# Side-chain swaps in a nanobody against archaeal SRP19

The binder, a nanobody, covers a helix and a neighbouring strand of the signal recognition particle 19 kDa protein (SRP19) from a Thermoproteota archaeon. This surface mixes hydrophobic side chains with glutamates. Nothing here is measured: all structures and outcomes are computed predictions.

Target sequence: MKVRDFIIIWPVYLEASLSRKEGRRVPLKIAIEKVKIEEIALAASQLNYKVEIIPDKAYPRCWWIKGCVKLYPKKEKKNDLLKKIAIRIKENRSKSILRHSFR

Starting nanobody: QVQLQESGGGLVQAGGSLRLSCAASGSIFSSYTMGWYRQAPGKEREFVAGIFGSGLAYYADSVKGRFTISRDNAKNTVYLQMNSLKPEDTAVYYCAVTRARRVFNPPRPSESADYWGQGTQVTVSS

The two are predicted to dock like this:
């Protein structure tokens, strides 16, 4: 049996407004307020993963938070990856790399 | 079936500006990610900028602070404002679209986009 070559990342894993019981998987200190699925996808791409956004899936206990990100994996543990993604999102926000550009 | 038409390329002196446009027609949705790649002679095609349907934009390190991507969902058009142009920016610029809300993958452009434009030449002289 082949090992799965992808990881599913749910926004609830990183969301500062949720408890660990509700699905948060990183310490509150590095968690992200109102995390967007696109921010997760961008951070993962910057970490050299192939990334796919799946916008319509709902997390079972947080159905109002829709979407997940599919990552094609490096050989690292999911918990370590989640922390790297959260840190990268904070860096992206602080450097003003992310902009809304509507006309 | 999505057709992409780039415009706005040309010759400009270093330090100058250009604005590229790409109009999309056919079966295109506002949820698609749109973006720009470029290819200089003898080099591989490289990612320049992408913009999600939400309007969230992201850039290659080489153009950050100089280029701005934007989109007009009502017109299915993506723009690339290029400021402070350098000779190293000389390339054919390609519009790209992906159907699946994918992030454009910088190392593998042909695996990242479902649709490509024909390209528009940008030449920056010293």
């Amino acid at each position: 049996m082949k090992v799965r070559d992808f990881i599913i990342i749910w926004p609830v894993y990183l969301e500062a407004s949720l408890s660990r019981k509700e699905g948060r998987r990183v310490p509150l200190k590095i968690a992200i307020e109102k995390v967007k699925i696109e921010e997760i996808a961008l951070a993962a791409s910057q970490l050299n993963y192939k990334v796919e956004i799946i916008p319509d899936k709902a997390y079972p206990r947080c159905w109002w938070i829709k979407g997940c990100v599919k990552l094609y994996p490096k050989k690292e543990k999911k918990n370590d990856l989640l922390k790297k993604i959260a840190i990268r999102i904070k860096e992206n926000r602080s450097k003003s790399i992310l902009r809304h550009s509507f006309r | 079936q999505v057709q992409l038409q780039e415009s706005g390329g040309g010759l400009v002196q270093a330090g100058g500006s250009l604005r590229l446009s790409c109009a999309a027609s056919g079966s295109i949705f506002s949820s698609y990610t749109m973006g720009w790649y470029r290819q200089a002679p003898g080099k591989e095609r490289e990612f320049v900028a992408g913009i999600f349907g939400s309007g969230l934009a992201y850039y290659a390190d080489s153009v950050k602070g100089r280029f701005t991507i934007s989109r007009d969902n009502a017109k299915n058009t993506v723009y690339l404002q290029m400021n402070s142009l350098k000779p190293e920016d000389t390339a054919v610029y390609y519009c790209a679209v992906t159907r699946a809300r994918r992030v454009f993958n910088p190392p593998r452009p042909s695996e990242s986009a479902d649709y490509w434009g024909q390209g528009t030449q940008v030449t920056v002289s010293s």

Numbering runs sequentially along each chain, not by an antibody scheme. The starting design meets the target through its CDR2 and CDR3 loops, with CDR2 also reaching the target's C-terminal tail. Swaps always refer to the binder, and each trial is compared with the reference, the best design so far.

## Trial 1: Tyr58 to Trp, Val103 to Met

With tryptophan in place of Tyr58 and methionine in place of Val103, predicted affinity decreases. In the reference, Tyr58 rests on target Leu42, and Val103 on target Ala41 and Val51. Both replacements are larger and may crowd these hydrophobic contacts, but the variant has no reliable pose to check.

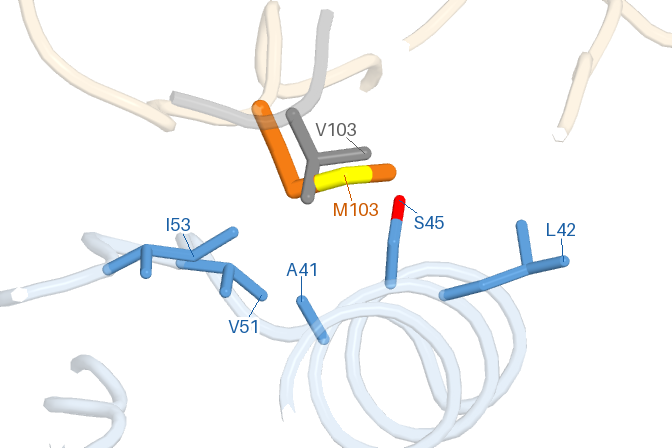
Methionine in place of Val103 near target Ala41 and Val51, with the old side chain gray, the new one orange and target residues blue. Dashes in these pictures mark polar contacts in a single prediction; the description keeps to bonds found in a majority of the models.

## Trial 2: Ser110 to Glu

Predicted binding with glutamate in place of Ser110 worsens. This CDR3 serine has no lasting target contact, and the variant's placement is uncertain. Added negative charge may suit an acidic surface poorly, though no contact shows this.

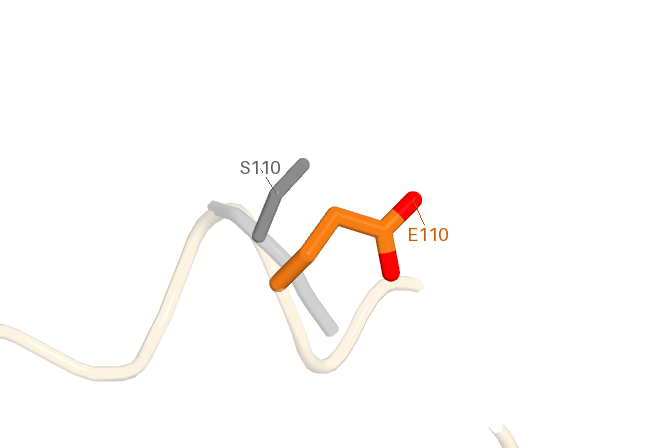
Glutamate in place of Ser110, overlaid on the earlier pose, with no target residue close enough to draw.

## Trial 3: Leu56 to Val, Tyr59 to Phe

For valine in place of Leu56 and phenylalanine in place of Tyr59, the affinity forecast points down. Leu56 lies against target Glu38 and Leu98, while Tyr59 only grazes target Ile97. The shorter valine may lack the reach, but the pose is unresolved and either swap could be responsible.

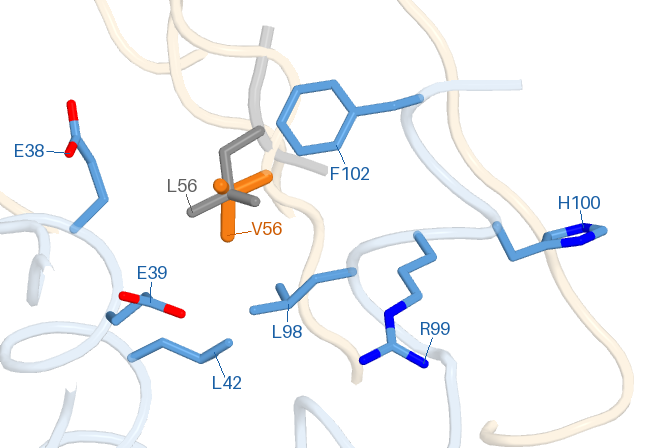
Valine in place of Leu56, with target Glu38, Leu42 and Leu98.

## Trial 4: Phe52 to His, Gly55 to Leu

Histidine in place of Phe52, with leucine in place of Gly55, is modelled as binding much more loosely than the reference. Phe52 covers target Glu38 and Ile53, and Gly55 forms a backbone-to-backbone hydrogen bond with target Ser101. A more polar ring and a stiffer backbone could each disturb CDR2; no dependable pose emerges.

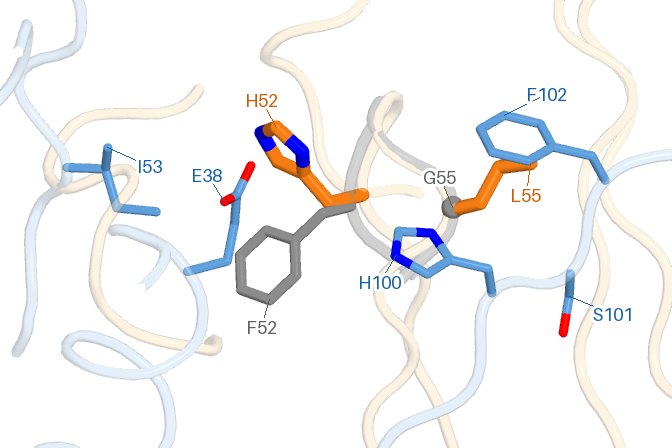
Histidine in place of Phe52 and leucine in place of Gly55, overlaid on the earlier pose near target Glu38, Ile53 and Ser101.

## Trial 5: Tyr58 to Asn, Arg102 to Gln

The binder takes asparagine in place of Tyr58 and glutamine in place of Arg102, and its predicted affinity falls. The ring against target Leu42 goes, as does a positive charge that brushes target Val51 and Glu52. Either loss might matter, and the new complex is too uncertain to separate them.

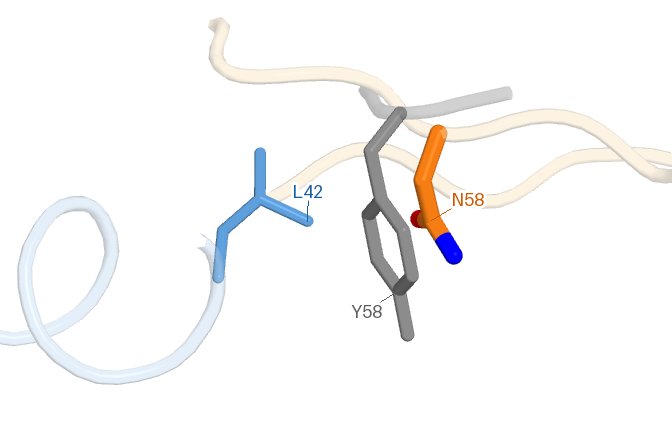
Asparagine in place of Tyr58, with target Leu42.

## Trial 6: Ser54 to Phe

Relative to the reference, phenylalanine in place of Ser54 makes the modelled interaction weaker. The serine sits at the edge of contact with target Glu38 and His100. A large ring may not fit there, although the variant gives no trustworthy pose to confirm a clash.

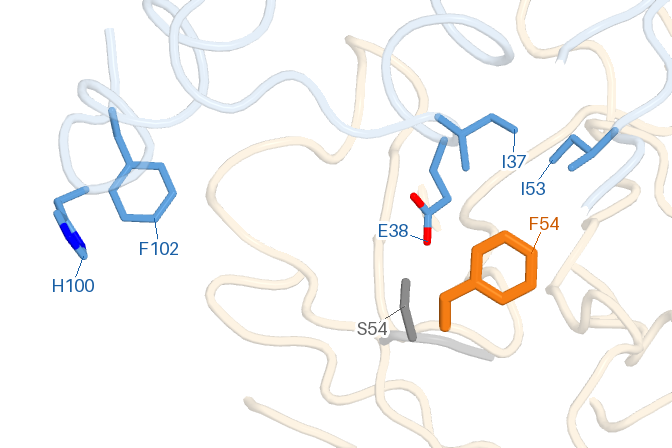
Phenylalanine in place of Ser54, with target Glu38 and His100.

## Trial 7: Gly53 to Met, Tyr58 to Leu

With methionine in place of Gly53 and leucine in place of Tyr58, predicted affinity decreases sharply. Gly53 makes no persistent contact but may help shape CDR2, and leucine lacks the flat face that Tyr58 offers target Leu42. The pose is unsettled. Tryptophan, asparagine and leucine at position 58 all accompany losses, though never as lone swaps.

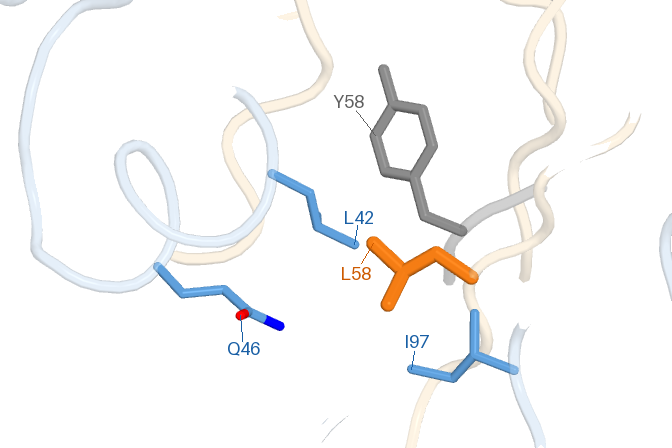
Leucine in place of Tyr58, with target Leu42, Gln46 and Ile97.

## Trial 8: Ser54 to Asp, Leu56 to Met

Expected binding with aspartate in place of Ser54 and methionine in place of Leu56 worsens greatly. Aspartate brings negative charge near target Glu38, while methionine trades the branched side chain on target Glu38 and Leu98 for a more flexible one. Repulsion is plausible, but remains an inference without a firm pose.

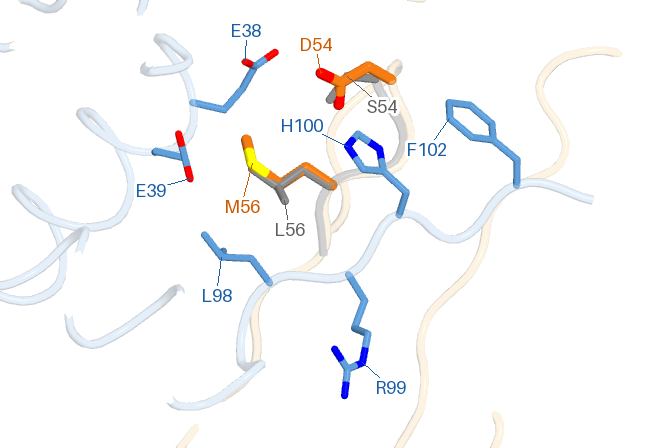
Aspartate in place of Ser54 and methionine in place of Leu56, overlaid on the earlier pose near target Glu38 and Leu98.

## Trial 9: Phe52 to Leu, Gly55 to Lys

For leucine in place of Phe52 and lysine in place of Gly55, the affinity forecast points steeply down. Leucine offers target Glu38 and Ile53 less surface than the ring does, and lysine adds bulk at the backbone link to target Ser101. Where this variant sits is unclear.

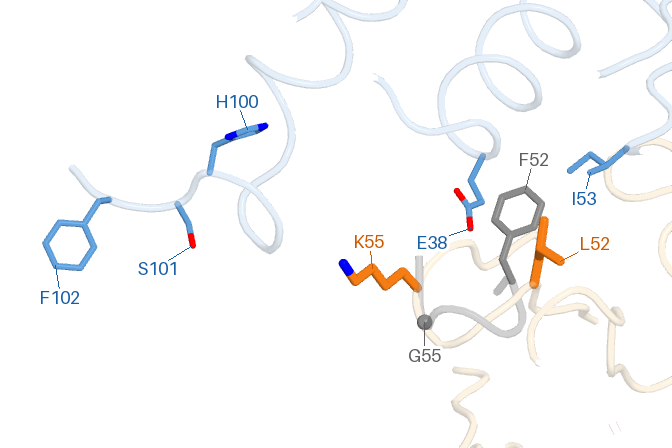
Leucine in place of Phe52 and lysine in place of Gly55, with target Glu38, Ile53 and Ser101.

## Trial 10: Val103 to Tyr, Glu111 to Asn

Tyrosine in place of Val103, with asparagine in place of Glu111, is expected to bind more loosely than the reference. Glu111 has no regular target partner, whereas Val103 nestles against target Ala41 and Val51. Tyrosine, like methionine, may be too large there, but neither is tested alone or yields a clear pose.

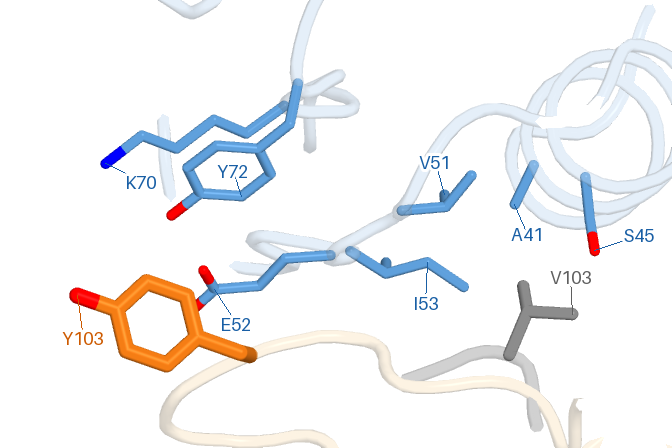
Tyrosine in place of Val103, overlaid on the earlier pose near target Ala41 and Val51.

## Trial 11: Gly55 to Asn

The binder takes asparagine in place of Gly55, and its predicted affinity falls steeply. No convincing pose remains to show the backbone bond to target Ser101. This lone swap establishes that changing position 55 is enough for a large modelled loss.

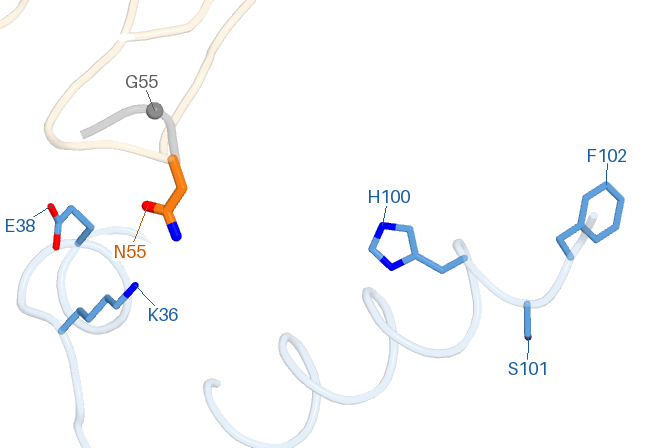
Asparagine in place of Gly55, with target His100, Ser101 and Phe102.

## Trial 12: Gly55 to Arg

Relative to the reference, arginine in place of Gly55 makes the modelled interaction far weaker. Again the pose, and with it the bond to target Ser101, is in doubt. Hydrophobic, polar and charged replacements all fare badly, suggesting that this loop needs glycine's small size or backbone freedom.

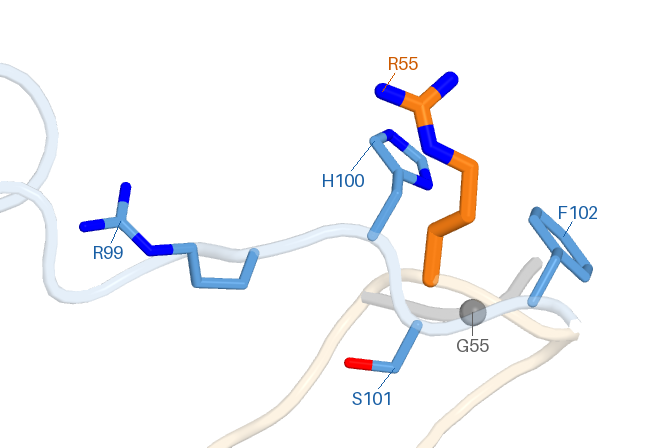
Arginine in place of Gly55, overlaid on the earlier pose near target Arg99, His100 and Ser101.

## Trial 13: Ile51 to Thr, Phe52 to Ser

With threonine in place of Ile51 and serine in place of Phe52, predicted affinity decreases markedly. Ile51 only skims target Ser101, but serine cannot replace the ring's cover over target Glu38 and Ile53. The variant cannot be placed reliably. Every Phe52 replacement accompanies a large loss, always alongside another swap.

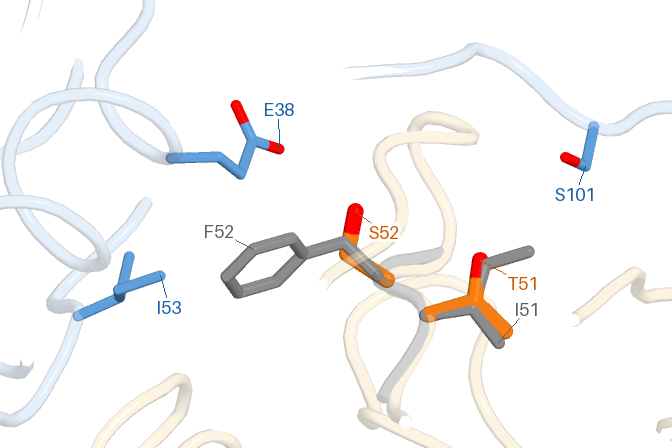
Threonine in place of Ile51 and serine in place of Phe52, overlaid on the earlier pose near target Glu38, Ile53 and Ser101.

## Trial 14: Ala100 to Tyr, Pro107 to Leu

Predicted binding with tyrosine in place of Ala100 and leucine in place of Pro107 improves. Leu107 reaches target Gln46, where proline had no stable contact. Ala100 grazed target Ile53, and Tyr100 finds no consistent partner. Elsewhere, binder Phe52, Leu56 and Tyr58 gain packing against target Leu98, His100 and Ile97, respectively. The added packing may explain the gain, but neither swap can claim it alone. Both enter the reference.

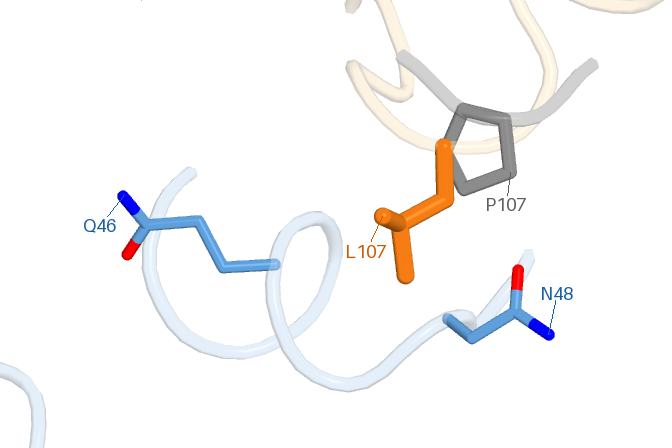
Leucine in place of Pro107 near target Gln46 and Asn48, with the old binder overlaid on the new pose.

## Trial 15: Glu111 to Ser

For serine in place of Glu111, the affinity forecast points up. Neither side chain holds a target contact, yet the pose shifts. Binder Tyr100 now packs against and hydrogen-bonds to target Glu38, and binder Leu56 gains target Glu39. Binder Phe52 leaves target Leu98, and the hydrogen bonds from binder Ser54 and Gly55 to target Glu38 and Ser101, respectively, disappear.

The effect appears indirect, perhaps through loop shape or reduced negative charge. Asparagine also removed that charge in trial 10, where the accompanying swap may have masked any benefit. Ser111 is carried forward.

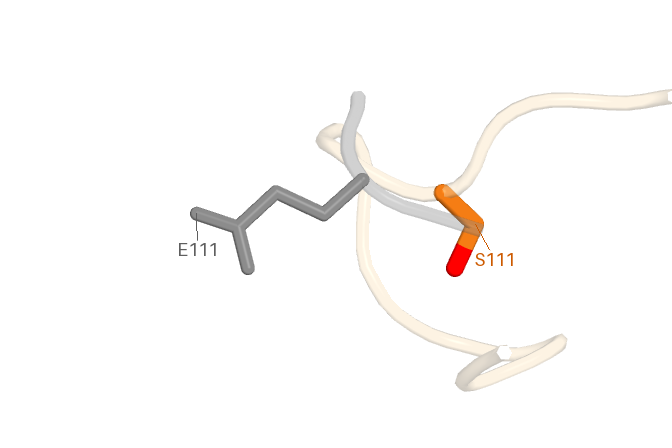
Serine in place of Glu111, with no target residue close enough to draw.

## Trial 16: Phe29 to Ser

Serine in place of Phe29 is predicted to be about indistinguishable from the reference. This CDR1 position makes no sustained target contact with either side chain, which fits the flat result. The reference keeps Phe29.

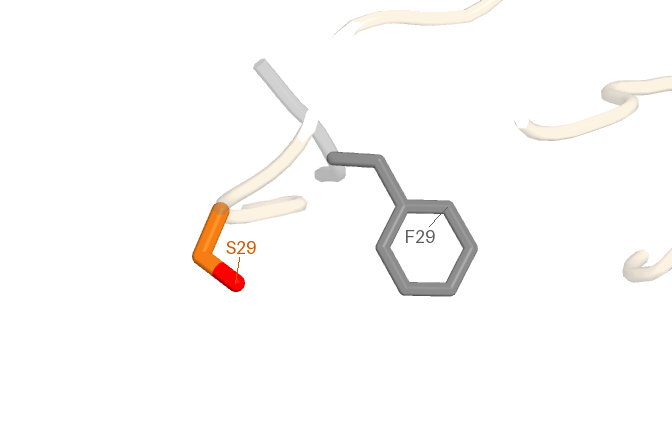
Serine in place of Phe29, with no target residue near enough to show.

## Trial 17: Arg101 to Leu

The binder takes leucine in place of Arg101, and its predicted affinity falls. In the reference, arginine forms a salt bridge with target Glu52 and leans on target Ile54. Leucine instead packs against target Ile53 and Pro55, with a backbone-to-backbone hydrogen bond to Ile53.

The pose shifts too: the contacts gained in trial 15 vanish and those lost there return. The salt bridge may therefore help hold the more favorable arrangement. Arg101 stays.

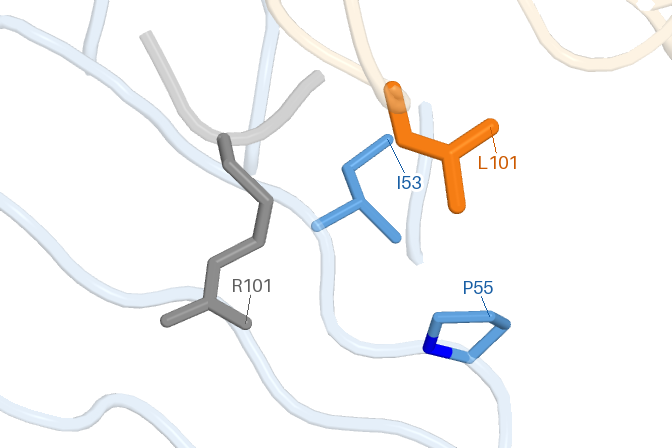
Leucine in place of Arg101 near target Ile53 and Pro55, with the old binder overlaid on the new pose.

## Trial 18: Ser54 to Gly, Arg99 to Ser

Relative to the reference, glycine in place of Ser54 and serine in place of Arg99 make the modelled interaction stronger. Where Ser54 pressed against target Glu38, Gly54 hydrogen-bonds to it through the backbone. Binder position 99 has no firm contact before or after. Limited room at position 54 would fit the phenylalanine and aspartate results too, but the glycine is not tested alone. Both swaps are kept.

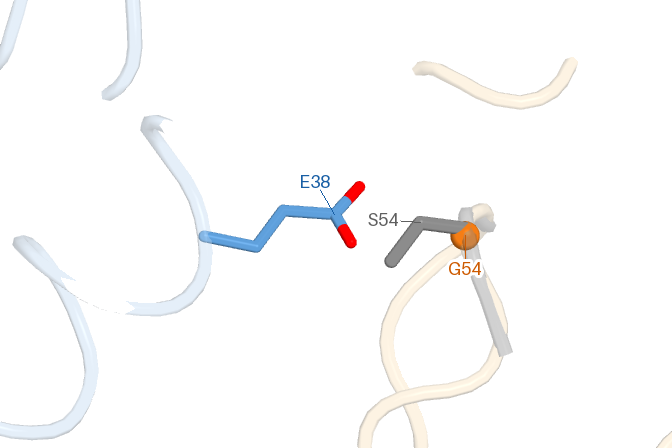
Glycine in place of Ser54, with target Glu38.

## The resulting design

The best design is that of trial 18, carrying Gly54, Ser99, Tyr100, Leu107 and Ser111. It is predicted to bind far better than the start, with a confidently modelled interface.

Final nanobody: QVQLQESGGGLVQAGGSLRLSCAASGSIFSSYTMGWYRQAPGKEREFVAGIFGGGLAYYADSVKGRFTISRDNAKNTVYLQMNSLKPEDTAVYYCAVTSYRRVFNPLRPSSSADYWGQGTQVTVSS

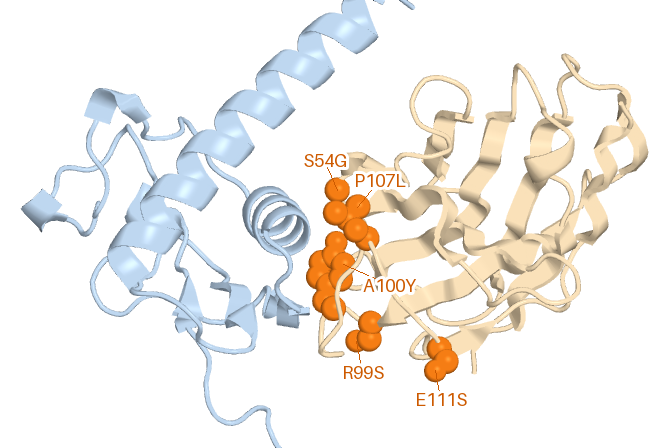
The whole final complex, with the target pale blue, the binder pale orange and side chains that differ from the start as orange spheres.

## What this target wants

The predictions favor surrounding target Glu38 with packing and hydrogen bonds. Aromatic binder residues Phe52 and Tyr100 cover it and target Ile53. Tyr100 and the Gly54 backbone supply the hydrogen bonds, and Leu56 spans target Glu38, Glu39 and Leu42.

Further along the helix, they favor hydrophobic side chains: binder Tyr58 on target Leu42, Pro106 on target Ser45 and Val51, and Leu107 on target Leu42, Ser45 and Gln46. Polar groups complete this edge, with binder Asn105 bonding to the backbone of target Ser45 and Tyr49, and binder Arg108 to target Asn48.

Along the strand, they favor backbone pairing, from binder Tyr100 to target Ile53 and from binder Phe104 to target Val51. A compact binder Val103 lies against target Lys50, Glu52 and Tyr72. Arginine is preferred to leucine at binder position 101, although its salt bridge is not among the final contacts.

Single swaps argue against replacing binder Gly55 (tested only in the starting design), against bulk at position 54, and against glutamate at 110 or 111. Paired swaps suggest, less firmly, avoiding acid at 54, larger side chains at 103, and changes to Phe52, Gly53, Leu56 or Tyr58.